Minibinder variants against an archaeal Activator of Hsp90 ATPase 1 family protein

Target sequence, which may be one domain of the protein: MGRSRTITMTVKKKTGDAFDAILNMPSKMMPDAKINDAGWWSFTGPHGKSKLKFNENKSLGILDHQFIDEESSWNVPMRVVSNGDVSEIIVTLNKPDEITDEQFDQRMDEINEMFSSMKNIIESES

Starting binder, 63 residues: DFYLGLLFFIFHYFKSPDPNLYEMALELFRAVKKAEDEGKKSEEDQEELREKMRKIMERYAQQ

In silico complex, binder last:
Amino acid sequence: MGRSRTITMTVKKKTGDAFDAILNMPSKMMPDAKINDAGWWSFTGPHGKSKLKFNENKSLGILDHQFIDEESSWNVPMRVVSNGDVSEIIVTLNKPDEITDEQFDQRMDEINEMFSSMKNIIESES
Amino acid sequence: DFYLGLLFFIFHYFKSPDPNLYEMALELFRAVKKAEDEGKKSEEDQEELREKMRKIMERYAQQ
């Protein structure tokens, strides 16, 4: 049986702006990241070539994407939803088979603490 | 937009079953957090952070 944790982040951005920031993230991290005609981003990762493709829908706030490196492929469920003057970014993390439920929970707690410490993400910067 | 994009980029390595990539992601996050705490926002600051992150990723690629 699979184990997962959903992470939610509040950002002071309109949903369209938050959506666009995430959609363009490969170019922000890797300036020479390239996107092909079929919508695949390509860049160099720690295990060699990495690829990423969004199956996005801006009006519904869908930022689902597939991430591929030379060892594995994942689907990453992601949503942006409005909450008044702010947006909620919602991501689900699935437990890999190689770690125990206890190790996964400790990782998720650590990740939640790290994200909550990023106050400038929650408070939009223009 | 810059920091949000970087954090969601780093997020993918948190999902990796490879413990070395998880440790890499933690180190990348610490670099981003430090830059944010120091108020780094200029184009030059952003390039410096990208270079630092690239060097971290290269170190882990050798493992």

The site is largely hydrophobic. Binder helix 1 lies against target strand residues such as Met9, His65, Met78 and Ile89 and the helices beside them. Helix 2 meets the target helix carrying Met114 and Met118, and helix 3 reaches the target's Met29, Met30 and Pro46. All structures and outcomes here come from computed predictions of the interface, not from measurements. Each design is made from, and compared with, the best one so far, called the baseline.

1. D18G removes a binder loop aspartate that hydrogen-bonds to target His47 and sits near the like charge of target Glu71. The design ranks far worse, and the binder cannot be placed with confidence. Losing the hydrogen bond and loosening the loop probably outweigh any relief from charge repulsion.

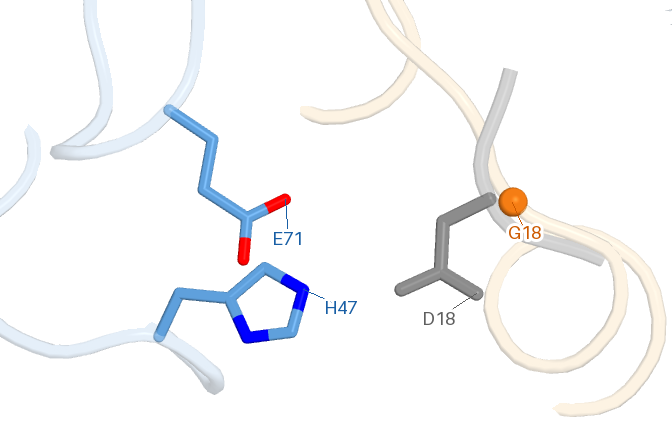
D18G is overlaid on the baseline pose, with the old side chain in gray, the new residue in orange, and target His47 and Glu71 in blue. These views use one predicted model apiece and draw its polar contacts as dashes; the text follows the consensus of the predictions, so the two can differ.

2. H12L replaces a helix 1 histidine that hydrogen-bonds to target His65 and rests against that residue and Phe67. The result is a far poorer predicted binder, with no reliable pose. Leucine can pack but offers no side-chain hydrogen bond, which suggests that His65 needs a polar partner.

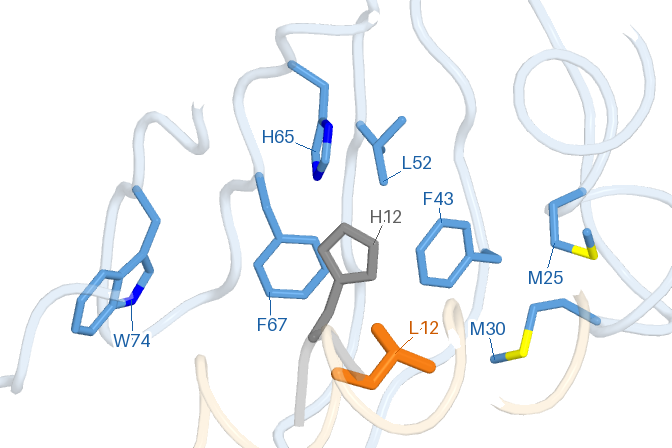
H12L is shown among target residues including His65, Phe67 and Trp74.

3. H12Q puts glutamine in place of the same histidine, next to target His65 and Phe67. This design ranks better and becomes the baseline. Gln12 keeps the bond to His65 and packs against target Met25, Leu52 and Phe67, while binder Tyr22 gains a hydrogen bond to the backbone of target Arg107. A flexible amide may fit the pocket more easily than a ring while still satisfying His65.

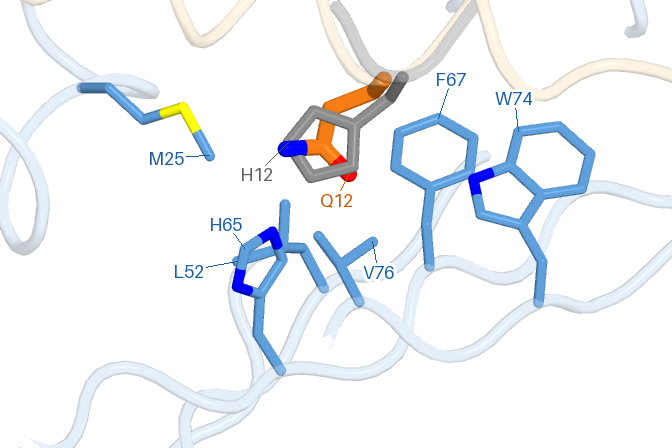
H12Q appears with target Met25, Leu52, His65 and Phe67.

4. F29V shrinks a helix 2 phenylalanine that lies on target Met114 and Met118. It ranks far worse, and the binder's position becomes uncertain. Methionines pack well around aromatic rings, and valine is probably too short to reach both.

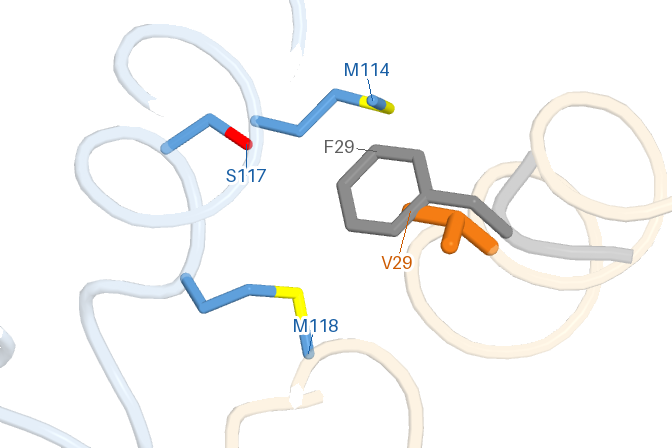
F29V is laid onto the baseline pose beside target Met114 and Met118.

5. K33H changes a helix 2 lysine that touches target Ser117 and Met118 and hydrogen-bonds to the Ser117 backbone. Predicted binding is far poorer, and no convincing complex emerges. The shorter, mostly neutral histidine may be unable to reproduce these contacts.

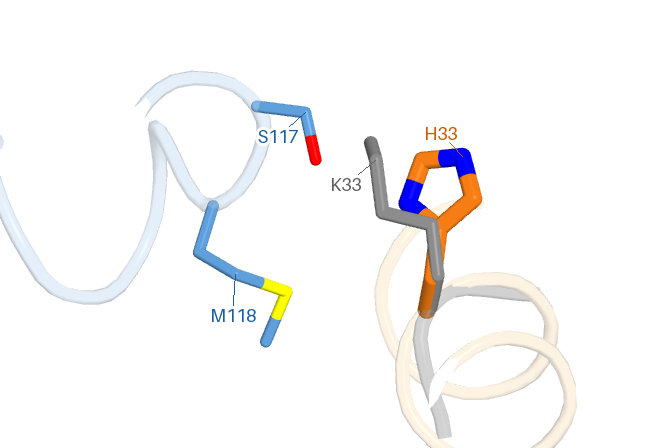
K33H is set on the baseline pose near target Ser117 and Met118.

6. D1S replaces the binder's first residue, which forms a salt bridge with target Lys13 and touches target Ala21. The design ranks better, and the substitution is carried forward. Ser1 retains only the Ala21 contact. Farther away, binder Lys15 gains a hydrogen bond to the backbone of target Thr92, and binder Pro17 meets target Ser72. The local contacts do not explain the gain, though a small resettling of the binder might.

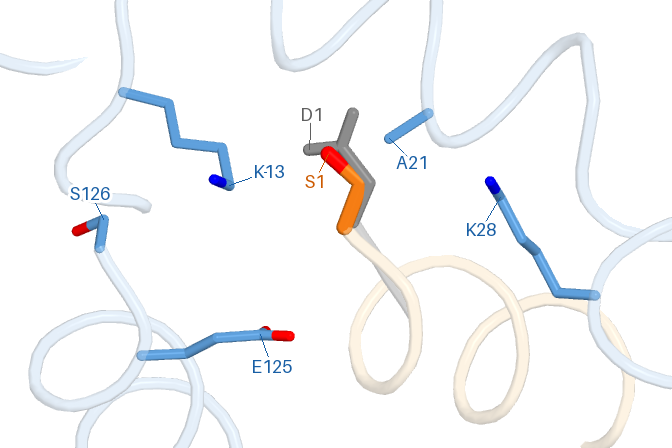
D1S is shown with target residues including Lys13 and Ala21.

7. G5A adds a methyl group in helix 1, where glycine only grazes target Ala21, Met25 and Lys28. The design ranks far worse and has no dependable pose. The helix may pass too close to the target here to leave room for a side chain.

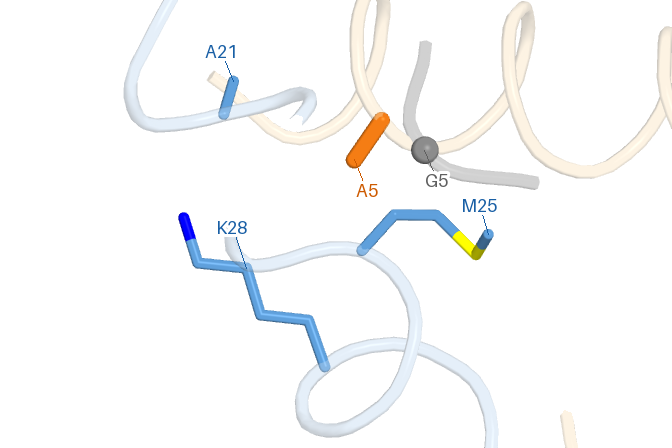
G5A appears beside target Ala21, Met25 and Lys28.

8. R50A trims a helix 3 arginine that hydrogen-bonds to the backbone of target Lys28 and lies against target Met29 and Pro31. This is a poorer predicted binder. Ala50 just brushes Lys28 and Met29, and some new packing by helix 1 apparently cannot make up for the arginine's reach and hydrogen bond.

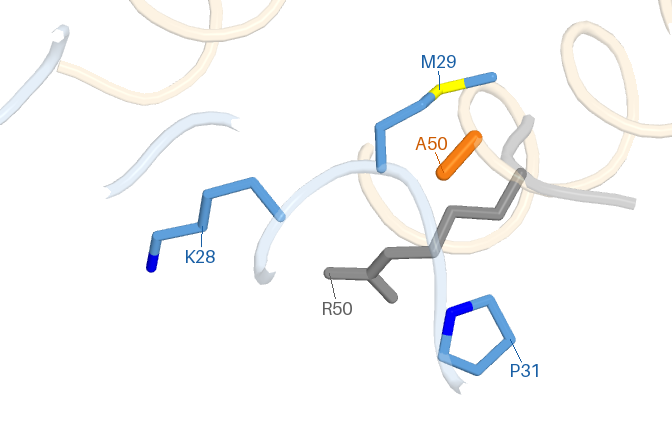
R50A is drawn with target Lys28, Met29 and Pro31.

9. F11V replaces a helix 1 ring that sits against target Val91, Leu93 and Phe115. It ranks far worse, leaving the complex poorly defined. Valine probably underfills this hydrophobic patch, and its branched shape is also less suited to a helix.

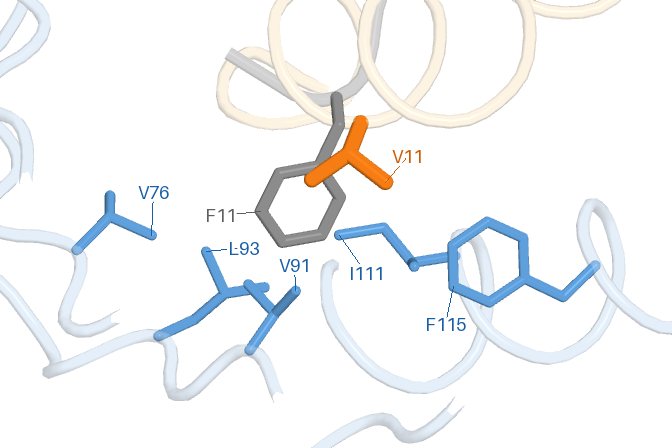
F11V is shown among target Val91, Leu93, Ile111 and Phe115.

10. K33Q alters binder Lys33, which in the current baseline only skims target Ser117 and Ile121. The design is a far poorer predicted binder, with no trustworthy placement. Such light contacts do not explain the drop. Since histidine and glutamine both fare badly, lysine's positive charge or length may matter.

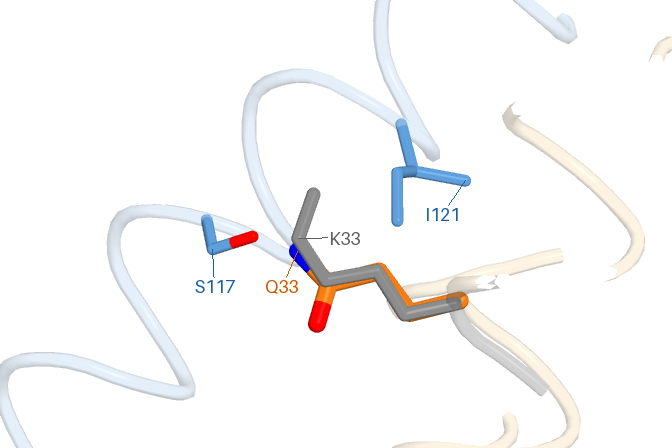
K33Q is overlaid on the baseline pose near target Ser117 and Ile121.

11. E36M exchanges a helix 2 glutamate resting on target Ile121 for methionine. The ranking is essentially unchanged, so the baseline keeps Glu36. Met36 reaches target Met118, Ile121 and Ile122, but extra hydrophobic contact here seems to bring no net benefit.

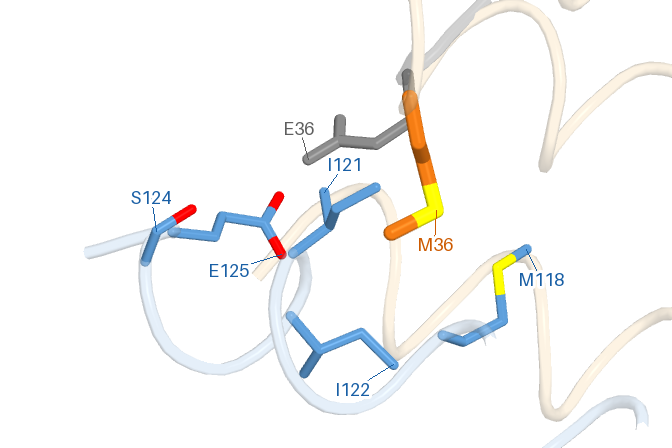
E36M appears with target Met118, Ile121 and Ile122.

12. P17W puts tryptophan in the binder loop after helix 1, where proline touches target Ser72 and Trp74. The design ranks far worse, and its binding mode is unresolved. Proline may hold the loop in shape, or the large indole may lack room.

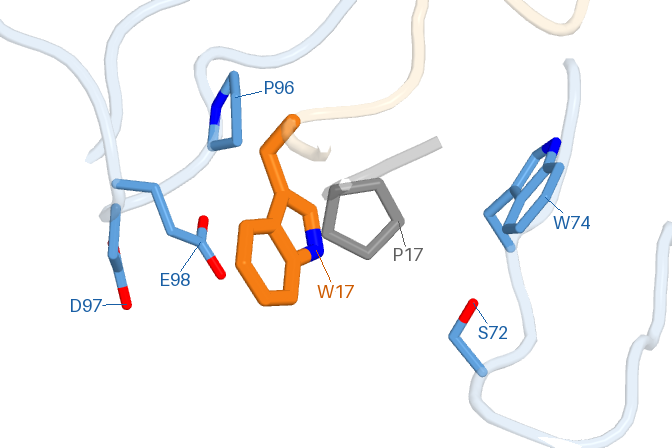
P17W is laid onto the baseline pose near target Ser72, Trp74 and Pro96.

13. M57G removes a helix 3 methionine in light contact with target Met29, Gly45 and Pro46. It ranks worse. Gly57 keeps only a faint contact with Pro46, and binder Phe8 trades target Met9 and Ile89 for Met25, Phe54 and His65. Glycine may destabilize helix 3 and alter how the whole binder sits.

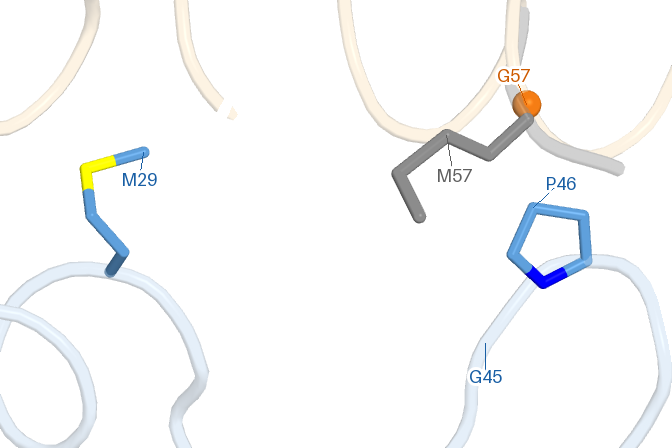
M57G is shown beside target Met29, Gly45 and Pro46.

14. L4H places histidine early in helix 1, where leucine contacts target Lys13 and Ile122. A far poorer predicted binder results, without a credible pose. A polar ring is probably a bad match for the aliphatic surface that leucine covers.

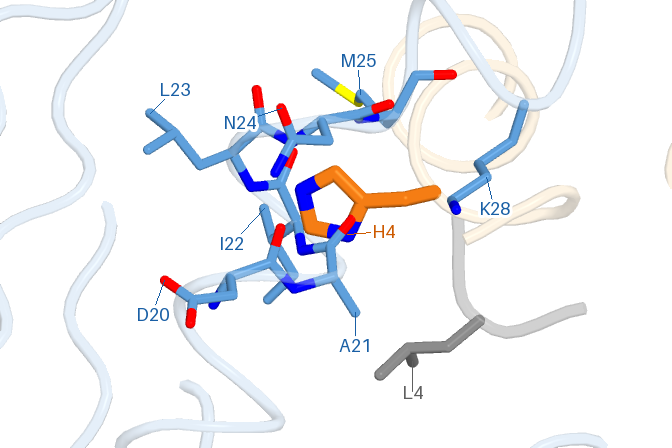
L4H is set on the baseline pose with target Ala21, Ile22 and Met25.

15. Q12W replaces the binder glutamine that packs against target Met25 and Phe67, hydrogen-bonds to His65 and makes a backbone hydrogen bond to Trp74. The design ranks far worse and cannot be positioned reliably. Taken with leucine, histidine and glutamine, this suggests that the pocket favors a hydrogen-bonding side chain of moderate size.

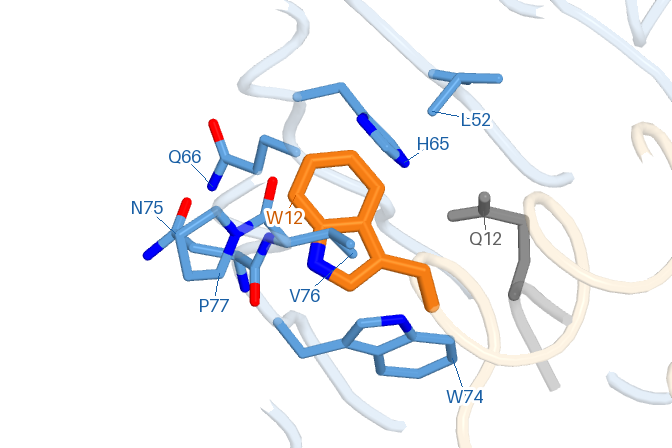
Q12W is overlaid on the baseline pose near target Leu52, His65 and Trp74.

16. A61W enlarges an alanine near the end of helix 3 that touches target Pro46. This is a better predicted binder and the new baseline. Trp61 covers both Gly45 and Pro46 of the target, whose loop plausibly offers a good surface for a flat ring. Helix 1 also adjusts, which may contribute: binder Tyr3 gains target Met118, and binder Leu4 leaves target Lys13 for Ala18 and Ile89.

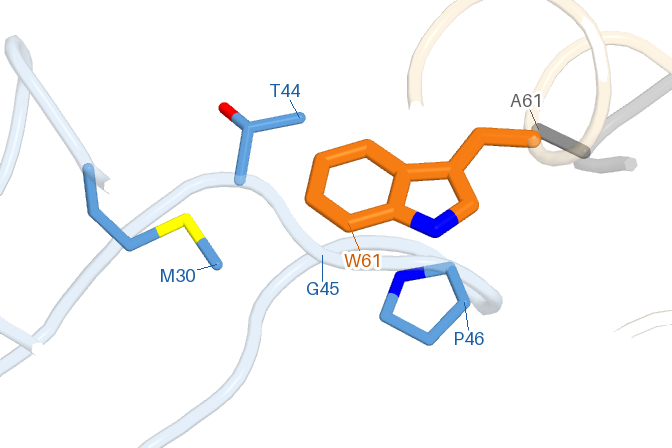
A61W appears with target Met30, Thr44, Gly45 and Pro46.

17. F14M changes a phenylalanine at the end of helix 1 that lies against target Arg107, Glu110, Ile111 and Met114 and hydrogen-bonds through its backbone to Arg107. The design ranks better, and the substitution is kept. Met14 preserves all of these except the packing against Arg107. No added contact explains the gain, but a flexible chain may fit the target helix with less strain.

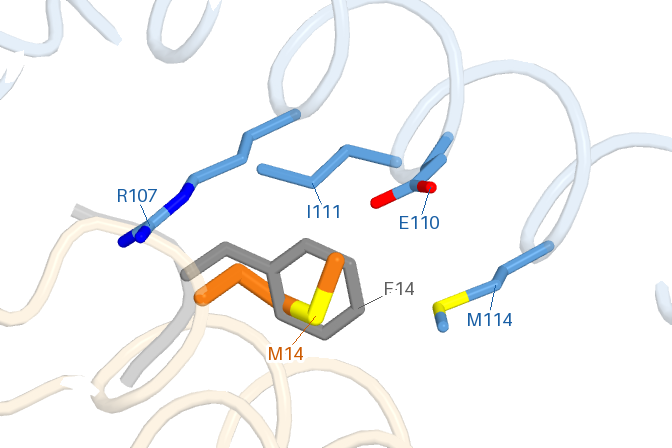
F14M is drawn with target Arg107, Glu110, Ile111 and Met114.

18. F9E puts glutamate in place of a helix 1 ring that rests on target Pro26 and Met29. It ranks far worse, with no well-defined complex. The likely cost is lost hydrophobic packing together with a charge held against a nonpolar surface.

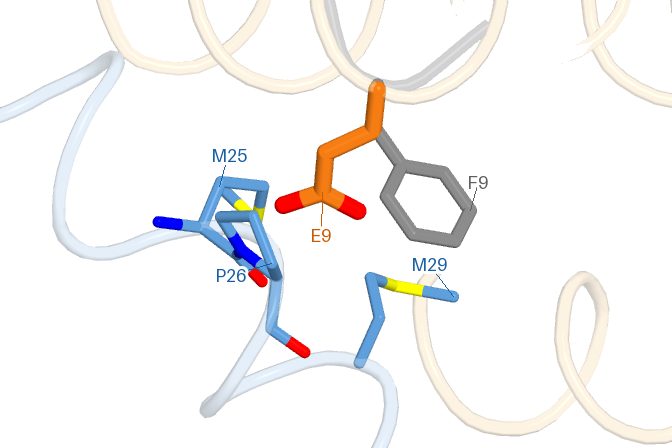
F9E is laid onto the baseline pose beside target Met25, Pro26 and Met29.

19. L6W enlarges a helix 1 leucine that contacts target Met25. The design is a far poorer predicted binder. The pose shifts, taking Trp6 to target Met30 and moving binder Leu4 from target Ala18 and Ile89 to Met25, Met118 and Ile121. The indole probably does not fit the leucine's space and displaces the helix.

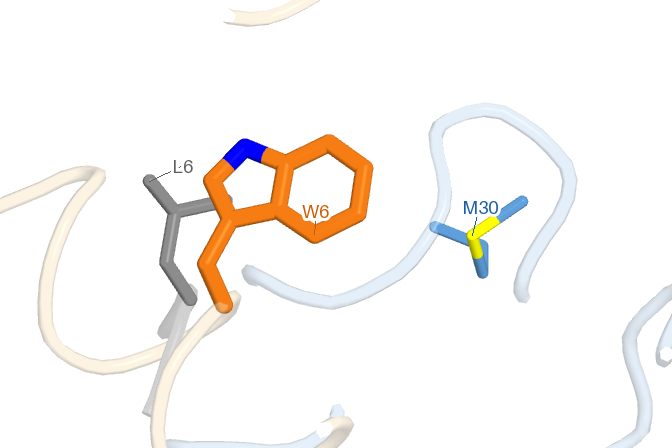
L6W is shown near target Met30, with the baseline binder laid onto the variant's pose.

The best overall is design 17, D1S+H12Q+F14M+A61W, which ranks far better than the start and has a confidently predicted interface.

Final binder: SFYLGLLFFIFQYMKSPDPNLYEMALELFRAVKKAEDEGKKSEEDQEELREKMRKIMERYWQQ

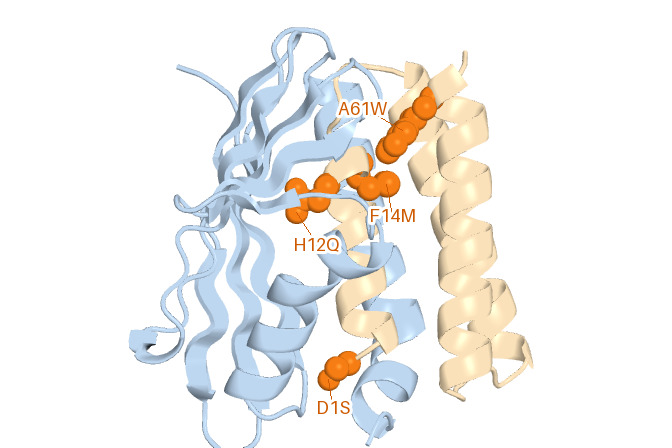
The whole final complex shows the target in pale blue, the binder in pale orange, and side chains that differ from the start as orange spheres.

The predictions favor a closely fitted hydrophobic face on helix 1. Binder Leu4, Leu6, Phe9 and Phe11 each do far better than the replacement tried, as does Gly5. Binder Leu7 and Phe8 share this face but are untested. At position 14, methionine is preferred to phenylalanine against target Ile111 and Met114. On the other helices, aromatic rings are favored at position 29, over target Met114 and Met118, and at position 61, over target Gly45 and Pro46.

Around this core, the predictions favor particular polar residues on the binder: Gln12 for target His65, Asp18 for target His47, Lys33 near the backbone of target Ser117, and Arg50 beside target Lys28 and Met29. They argue against added bulk at binder positions 5, 6, 12 and 17, polar or charged groups at 4 and 9, a nonpolar side chain at 12, smaller side chains at 11, 29 and 50, and glycine at 18 or 57.